# Side-chain replacements in a nanobody against a nuclear transport factor 2 family protein

A phenylalanine on a β-strand stands out at the site examined here, a surface of helices, strands and loops on a nuclear transport factor 2 family protein from Phycisphaeraceae.

Target sequence: MIGALKDGRFVEGMEEFYADDVINEEPTGARTEGKATLIENEKQVIANVATYHGIDIKSFGVGSDDGNGNGVTFAEYKLTIDMKDGSRFNPDQVQVTRWEAGKAKHVTFYYNPQY

Starting nanobody: QVQLVESGGGLVQAGGSLRLSCAASGRTVSKLTIGWFRQAQGKEREFVATIRWKGGSTYYTNSVKGRFTISRDDATNTVYLQMNSLKPEDTAIYYCAAVEKISLRPNTHPNEYDYWGQGTQVTVSS

This is the structural model for those sequences.
Amino acid sequence: MIGALKDGRFVEGMEEFYADDVINEEPTGARTEGKATLIENEKQVIANVATYHGIDIKSFGVGSDDGNGNGVTFAEYKLTIDMKDGSRFNPDQVQVTRWEAGKAKHVTFYYNPQY
Amino acid sequence: QVQLVESGGGLVQAGGSLRLSCAASGRTVSKLTIGWFRQAQGKEREFVATIRWKGGSTYYTNSVKGRFTISRDDATNTVYLQMNSLKPEDTAIYYCAAVEKISLRPNTHPNEYDYWGQGTQVTVSS
Repeated sequence: MIGALKDGRFVEGMEEFYADDVINEEPTGARTEGKATLIENEKQVIANVATYHGIDIKSFGVGSDDGNGNGVTFAEYKLTIDMKDGSRFNPDQVQVTRWEAGKAKHVTFYYNPQY
Repeated sequence: QVQLVESGGGLVQAGGSLRLSCAASGRTVSKLTIGWFRQAQGKEREFVATIRWKGGSTYYTNSVKGRFTISRDDATNTVYLQMNSLKPEDTAIYYCAAVEKISLRPNTHPNEYDYWGQGTQVTVSS
């Protein structure tokens, strides 16, 4: 999943790693259910990107791992993206991913949404 | 402190057009992300369209793309929703909502908005 972020292949990463019934939570209060819906929303975001400058991976942690594809991971990183509307998004964030059978089942993002 | 007043709702035949207005006070619309939501009878409030305050990027739910256009007029402090090719399925109370912050992903969930208007009824007859 981190490799897709490094390459800016966000939709491909979702296609490969997200469970069909994944739940996504944003610090803005948004809760989105379903891989197909998340991919459609991401395509609209990508359509508004002017420049993807990359990702600074700061830390990665494994909170649990049962060896069978179930567990929790923590990724601390900073994305830097310039949007076509002139805004820049570069929050420091933590992505918490809960895995079931090797697929991301619940993804929670923690960042300050005022950029 | 921010107040939103919707107008422009009404009854229209299928295939027709309406323009909804969301007049803001207490903050300039150039500093507010404005969203339109709708609620059909017996259903949850759903996202329709949003316009970001910085740069004016717009986002739409799939069922309205190509038919609805959200726009902003800073001179009148008003956001518009132009609704073309209306269908009976577009019948709902339409709400304008606002929040002062920006995020990377579009603000498509009602919980992301701090200020709400009273709603305006749109009824599309077949």

All structures and binding effects are computed, not measured. Residues are numbered sequentially along each chain, without an antibody numbering scheme. Each mutant is made from and compared with the incumbent, the best design so far. The first incumbent is the starting nanobody, which has no reliably modelled binding position.

## Mutant 1

S57I + S103G is expected to enhance affinity and becomes the incumbent. The binder now adopts a defined pose, with Ile57 in CDR2 against target Asn48 and Asp85, and Gly103 in CDR3 grazing target Thr28, Phe89 and Tyr111. Isoleucine offers more nonpolar surface than serine, and glycine may let the loop fit closely, although their contributions cannot be separated.

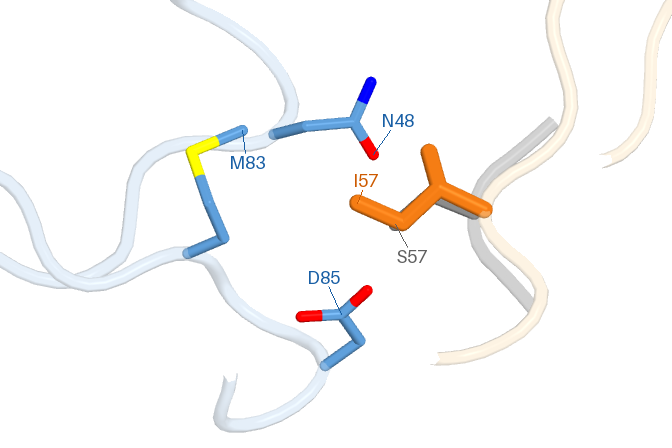
S57I near target Asn48, Met83 and Asp85, with the old side chain gray, the new one orange and target residues blue. The close-ups each come from a single predicted structure, whose polar contacts are dashed; a bond that most other predictions lack is treated as absent in the text.

## Mutant 2

K54R + G103S + H109L is predicted to bind much more weakly. In the incumbent, binder Lys54 rests against target Ser87, and binder His109 against target Ala30 and Arg31. The mutant has no dependable pose. Restoring serine at 103 may crowd the loop, but either other replacement could also be responsible.

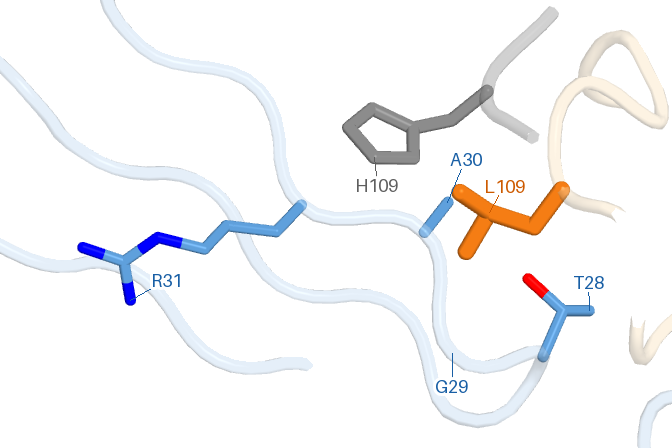
H109L beside target Thr28, Gly29, Ala30 and Arg31.

## Mutant 3

For I57Q + I102V + G103F, predicted affinity is far lower. No convincing complex forms. Glutamine makes binder position 57 polar, and phenylalanine adds a ring where glycine lay near the target. Binder Ile102 had a backbone-to-backbone hydrogen bond with target Gln114, which valine could in principle keep, so the other replacements seem likelier causes.

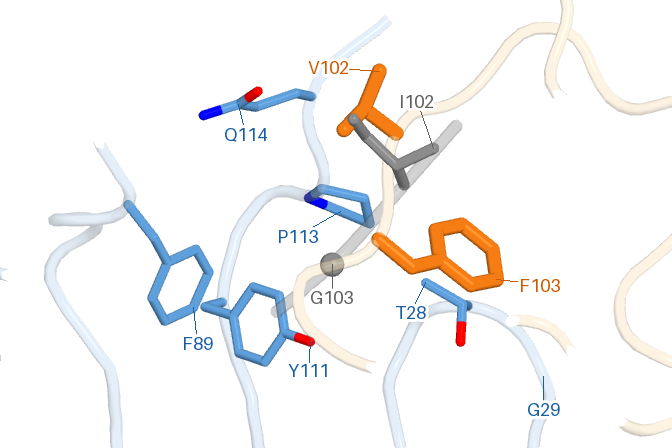
I102V and G103F laid onto the incumbent's pose, near target Thr28, Phe89, Tyr111 and Gln114.

## Mutant 4

K54S + K101P + G103S is expected to reduce affinity sharply. Binder Lys101 had lain against target Thr28, Pro113 and Tyr115; proline removes that reach and constrains the CDR3 backbone. Serine at 54 may fall short of target Ser87, and Gly103 again gains a side chain. With the pose unresolved, none can be singled out.

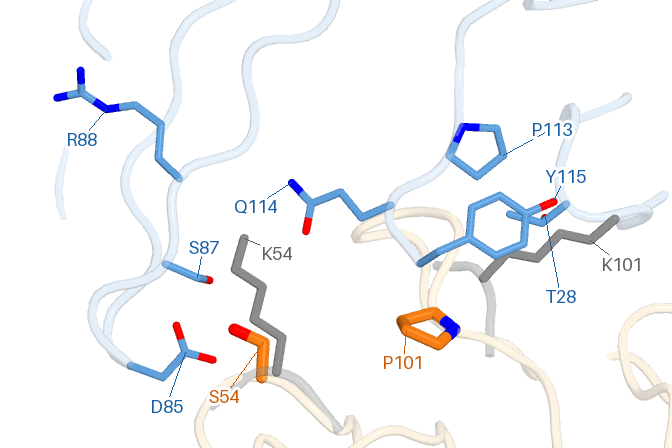
K101P and K54S laid onto the incumbent's pose, near target Thr28, Ser87, Pro113 and Tyr115.

## Mutant 5

The predicted effect of G56R + Y59D + T108A is strongly negative. Binder Gly56 had no persistent contact, and Thr108 only brushed target Asn41. Binder Tyr59, however, lay against target Gln44, and a short, charged aspartate is a poor substitute for its ring. That may explain the loss of a defined pose, as might a distorted CDR2 backbone.

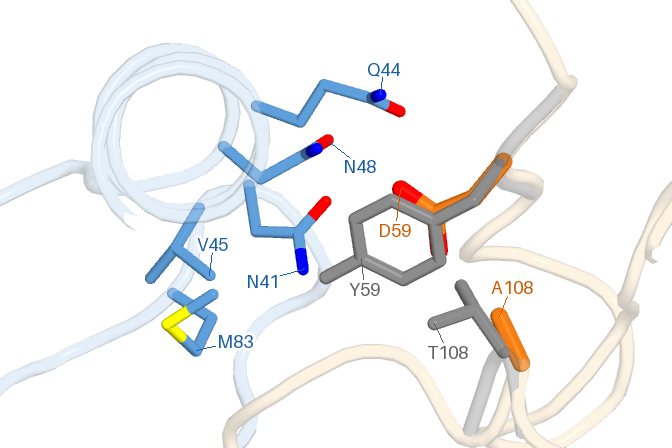
Y59D and T108A laid onto the incumbent's pose, near target Asn41, Gln44 and Val45.

## Mutant 6

I57S + E112Q is expected to hurt binding. Serine gives up the bulk that binder Ile57 set against target Asn48 and Asp85. Binder Glu112 had hydrogen-bonded to target Thr28 and covered Gly29 and Ala30; neutral glutamine may be a poorer acceptor. The pose becomes uncertain despite Gly103, so that glycine does not secure it alone.

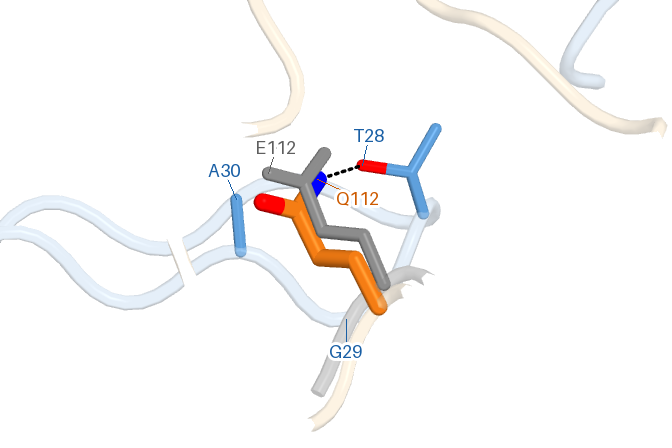
E112Q beside target Thr28, Gly29 and Ala30.

## Mutant 7

With R105Y + N111Q, predicted affinity is lower. Binder Arg105 had formed salt bridges with target Glu26 and Glu42, which tyrosine cannot reproduce. Binder Asn111 had hydrogen-bonded to the backbone of target Gly29, and the longer glutamine may overshoot it. Either loss could account for the unsettled pose.

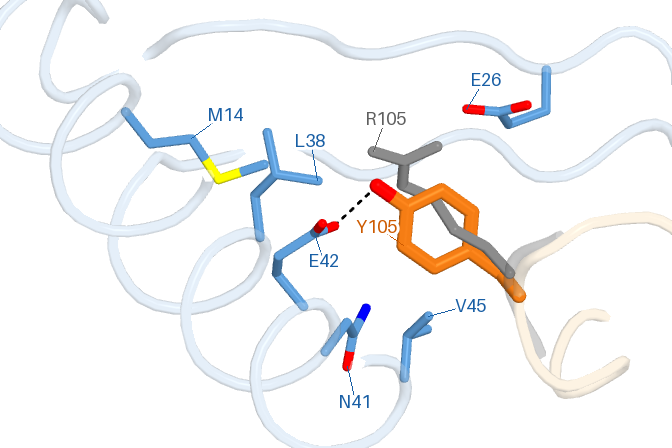
R105Y among target Glu26, Leu38, Asn41 and Glu42.

## Mutant 8

L104T + R105K + N107Q is predicted to bind more weakly and cannot be placed reliably. Binder Leu104 had occupied a hydrophobic patch of target Val45, Ile81 and Phe89, which the smaller, polar threonine probably covers poorly. Lysine keeps the charge at 105 but not arginine's geometry. Binder Asn107 had only skimmed target Thr28.

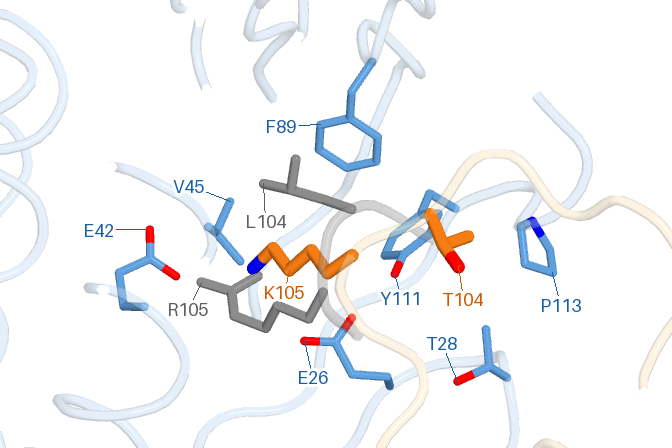
L104T and R105K near target Glu26, Glu42, Val45 and Phe89.

## Mutant 9

L104W + R105Y + T108K is expected to enhance affinity and becomes the incumbent. Binder Trp104 keeps leucine's contacts with target Val45, Ile81 and Phe89, and adds hydrogen bonds to Glu42 and, through the backbone, to Tyr111. Binder Tyr105 trades the salt bridges for a hydrogen bond to target Glu42 and packing along Glu26, Leu38, Asn41 and Glu42. Binder Lys108 hydrogen-bonds to target Asn41 and Gln44, where threonine hardly made contact.

R105Y also appears in mutant 7, so its value may depend on its neighbors, or N111Q may have caused the earlier setback.

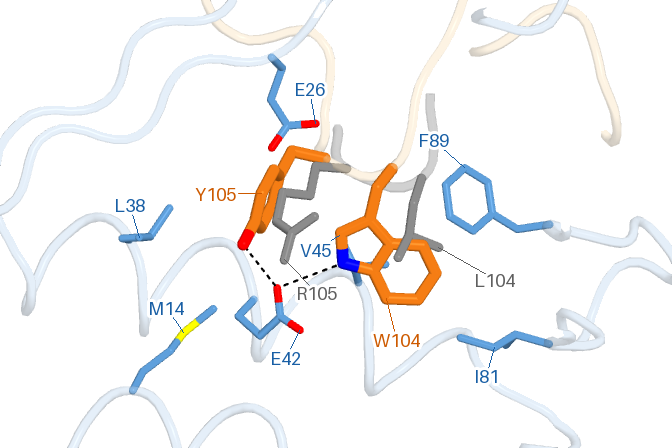
L104W and R105Y among target Glu26, Leu38, Glu42, Val45, Ile81 and Phe89.

## Mutant 10

For I57V + P106G, predicted affinity is much lower, with no well-defined complex. Valine trims the binder side chain that meets target Asn48 and Asp85. Glycine removes the ring that binder Pro106 laid against target Val45, and probably loosens the loop carrying Trp104 and Tyr105.

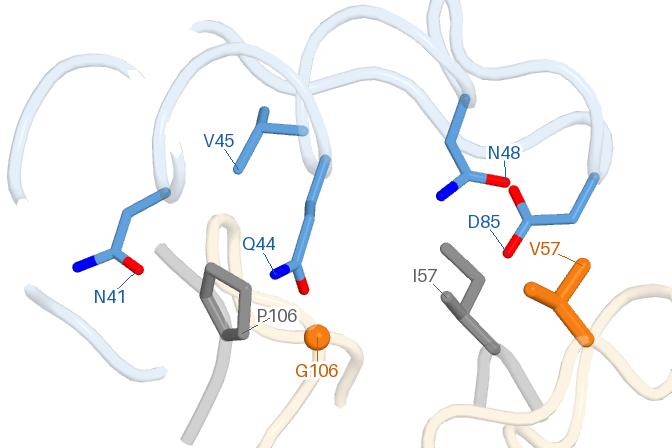
I57V and P106G near target Val45, Asn48 and Asp85.

## Mutant 11

K54G + I57N + E112Y is expected to hurt binding badly. Glycine removes the binder side chain beside target Ser87, and asparagine makes position 57 polar. Tyrosine may be too bulky to reproduce the hydrogen bond from binder Glu112 to target Thr28. The resulting pose is too uncertain to separate these effects.

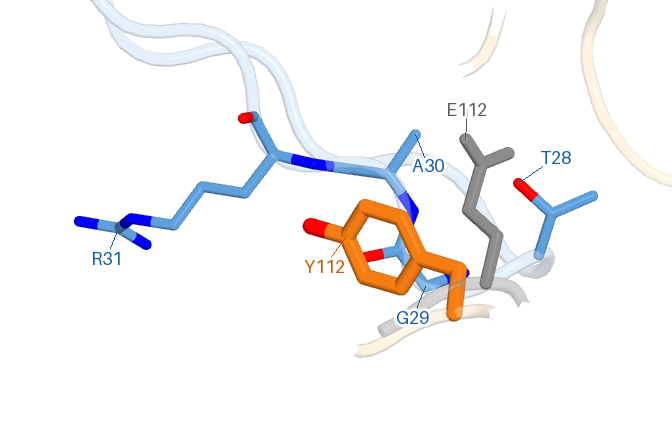
E112Y laid onto the incumbent's pose, beside target Thr28, Gly29, Ala30 and Arg31.

## Mutant 12

W53F + Y105R + E112H is predicted to bind far more weakly and lacks a credible pose. Phenylalanine shrinks the binder ring that met target Tyr115, and histidine replaces the carboxylate beside target Thr28. Arginine at binder position 105 formed salt bridges in an earlier incumbent, but it may fit less well beside Trp104, which also engages target Glu42.

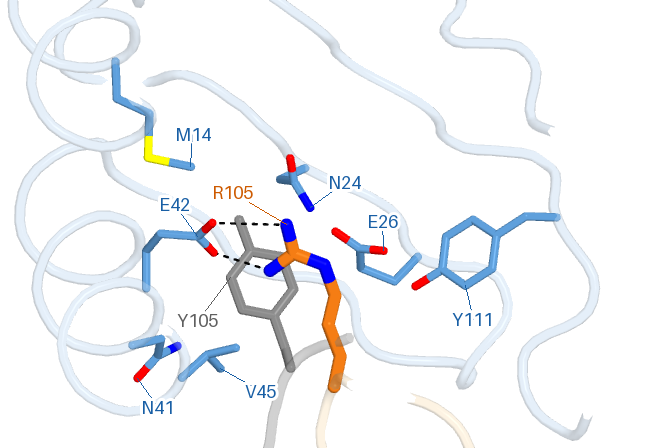
Y105R among target Glu26, Asn41, Glu42 and Val45.

## Mutant 13

The predicted effect of G55K + G103R + E112R is large and negative. Binder Gly55 had only grazed target Asp85, and the nearby lysine does not yield a dependable complex. Arginine reverses the binder's charge at 112 and adds great bulk at 103. Every mutant that replaces Gly103 fares poorly, consistent with limited room, though each carries other replacements.

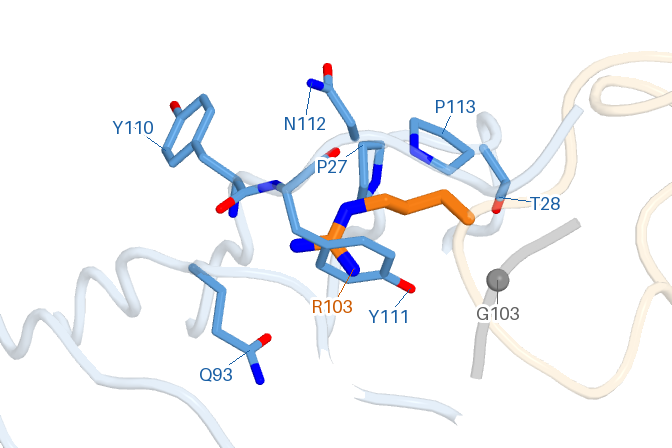
G103R laid onto the incumbent's pose, near target Thr28, Tyr111 and Pro113.

## Mutant 14

L32F + I102R + N107Q is expected to enhance affinity greatly and becomes the incumbent. At binder position 102, the backbone hydrogen bond moves from target Gln114 to Pro113, and the long arginine lies against Tyr115, where isoleucine had met Gln114. Binder Gln107 lightly touches target Thr28, while position 32 in CDR1 has no lasting contact before or after.

Unchanged CDR2 residues also gain contacts. Binder Arg52 forms a salt bridge with target Asp85 and a hydrogen bond to Ser87, and binder Trp53 now meets Ser87. The loops may have shifted, but the contacts do not reveal which replacement is responsible.

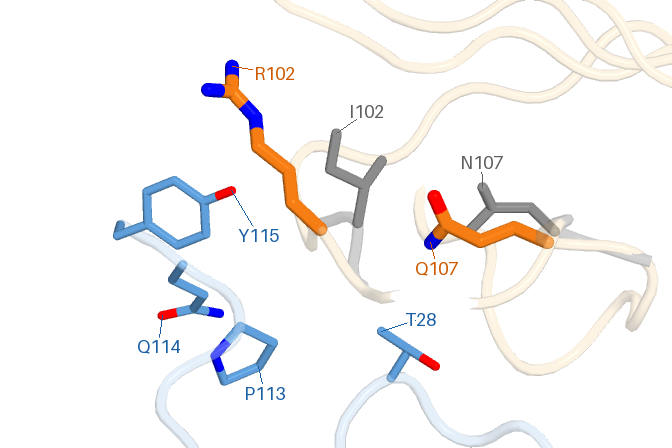
I102R and N107Q near target Thr28, Pro113, Gln114 and Tyr115.

## Mutant 15

With Y59H + K101R, predicted affinity is far lower and the pose is no longer defined. Histidine offers target Gln44 a smaller ring than binder Tyr59 did. Arginine keeps the charge of binder Lys101, but its broader tip may fit poorly against target Thr28 and Pro113. The contacts do not fully explain so large an effect.

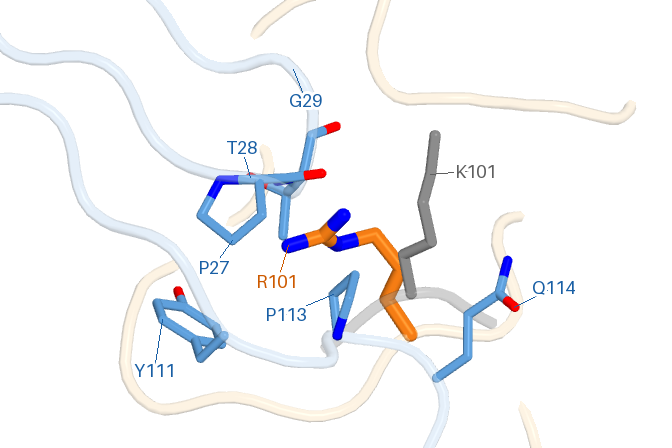
K101R laid onto the incumbent's pose, near target Thr28, Pro113 and Gln114.

## What the predictions favor

Mutant 14 is the best design overall, with a confidently modelled interface and far higher predicted affinity than the start. It carries L32F + S57I + I102R + S103G + L104W + R105Y + N107Q + T108K.

Final nanobody: QVQLVESGGGLVQAGGSLRLSCAASGRTVSKFTIGWFRQAQGKEREFVATIRWKGGITYYTNSVKGRFTISRDDATNTVYLQMNSLKPEDTAIYYCAAVEKRGWYPQKHPNEYDYWGQGTQVTVSS

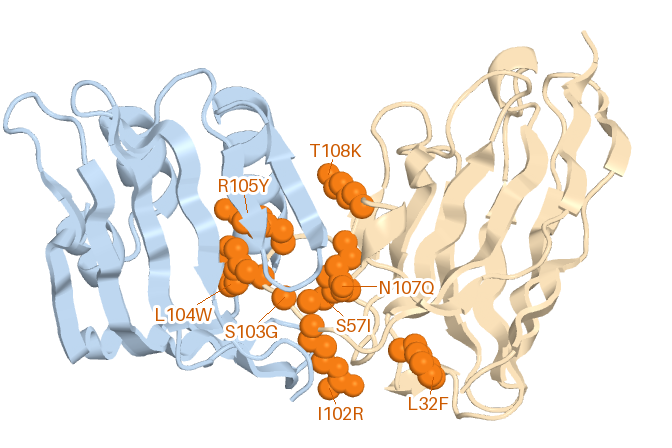
The final complex, with the target pale blue, the binder pale orange and side chains that differ from the start as orange spheres.

The predictions favor an aromatic core in CDR3. Binder Trp104 covers target Phe10, Val45, Ile81 and Phe89, and both it and Tyr105 hydrogen-bond to target Glu42. They are flanked by a minimal Gly103 and a rigid Pro106. Around this core, the binder uses long, basic side chains at 101, 102 and 108, His109 against target Ala30, and hydrogen bonds from Asn111 and Glu112 to target Gly29 and Thr28.

In CDR2, the favored arrangement has Arg52, Trp53 and Lys54 along target Asp85 to Ser87, a nonpolar Ile57 against target Asn48, Met83 and Asp85, and an aromatic Tyr59 against target Gln44. Framework Asn62 adds a hydrogen bond to target Glu40.

The predictions argue against any side chain at binder position 103, smaller or polar residues at 57, a small polar residue at 104, and loss of Tyr59, Pro106 or Glu112. Because every mutant combines replacements, these preferences remain inferences.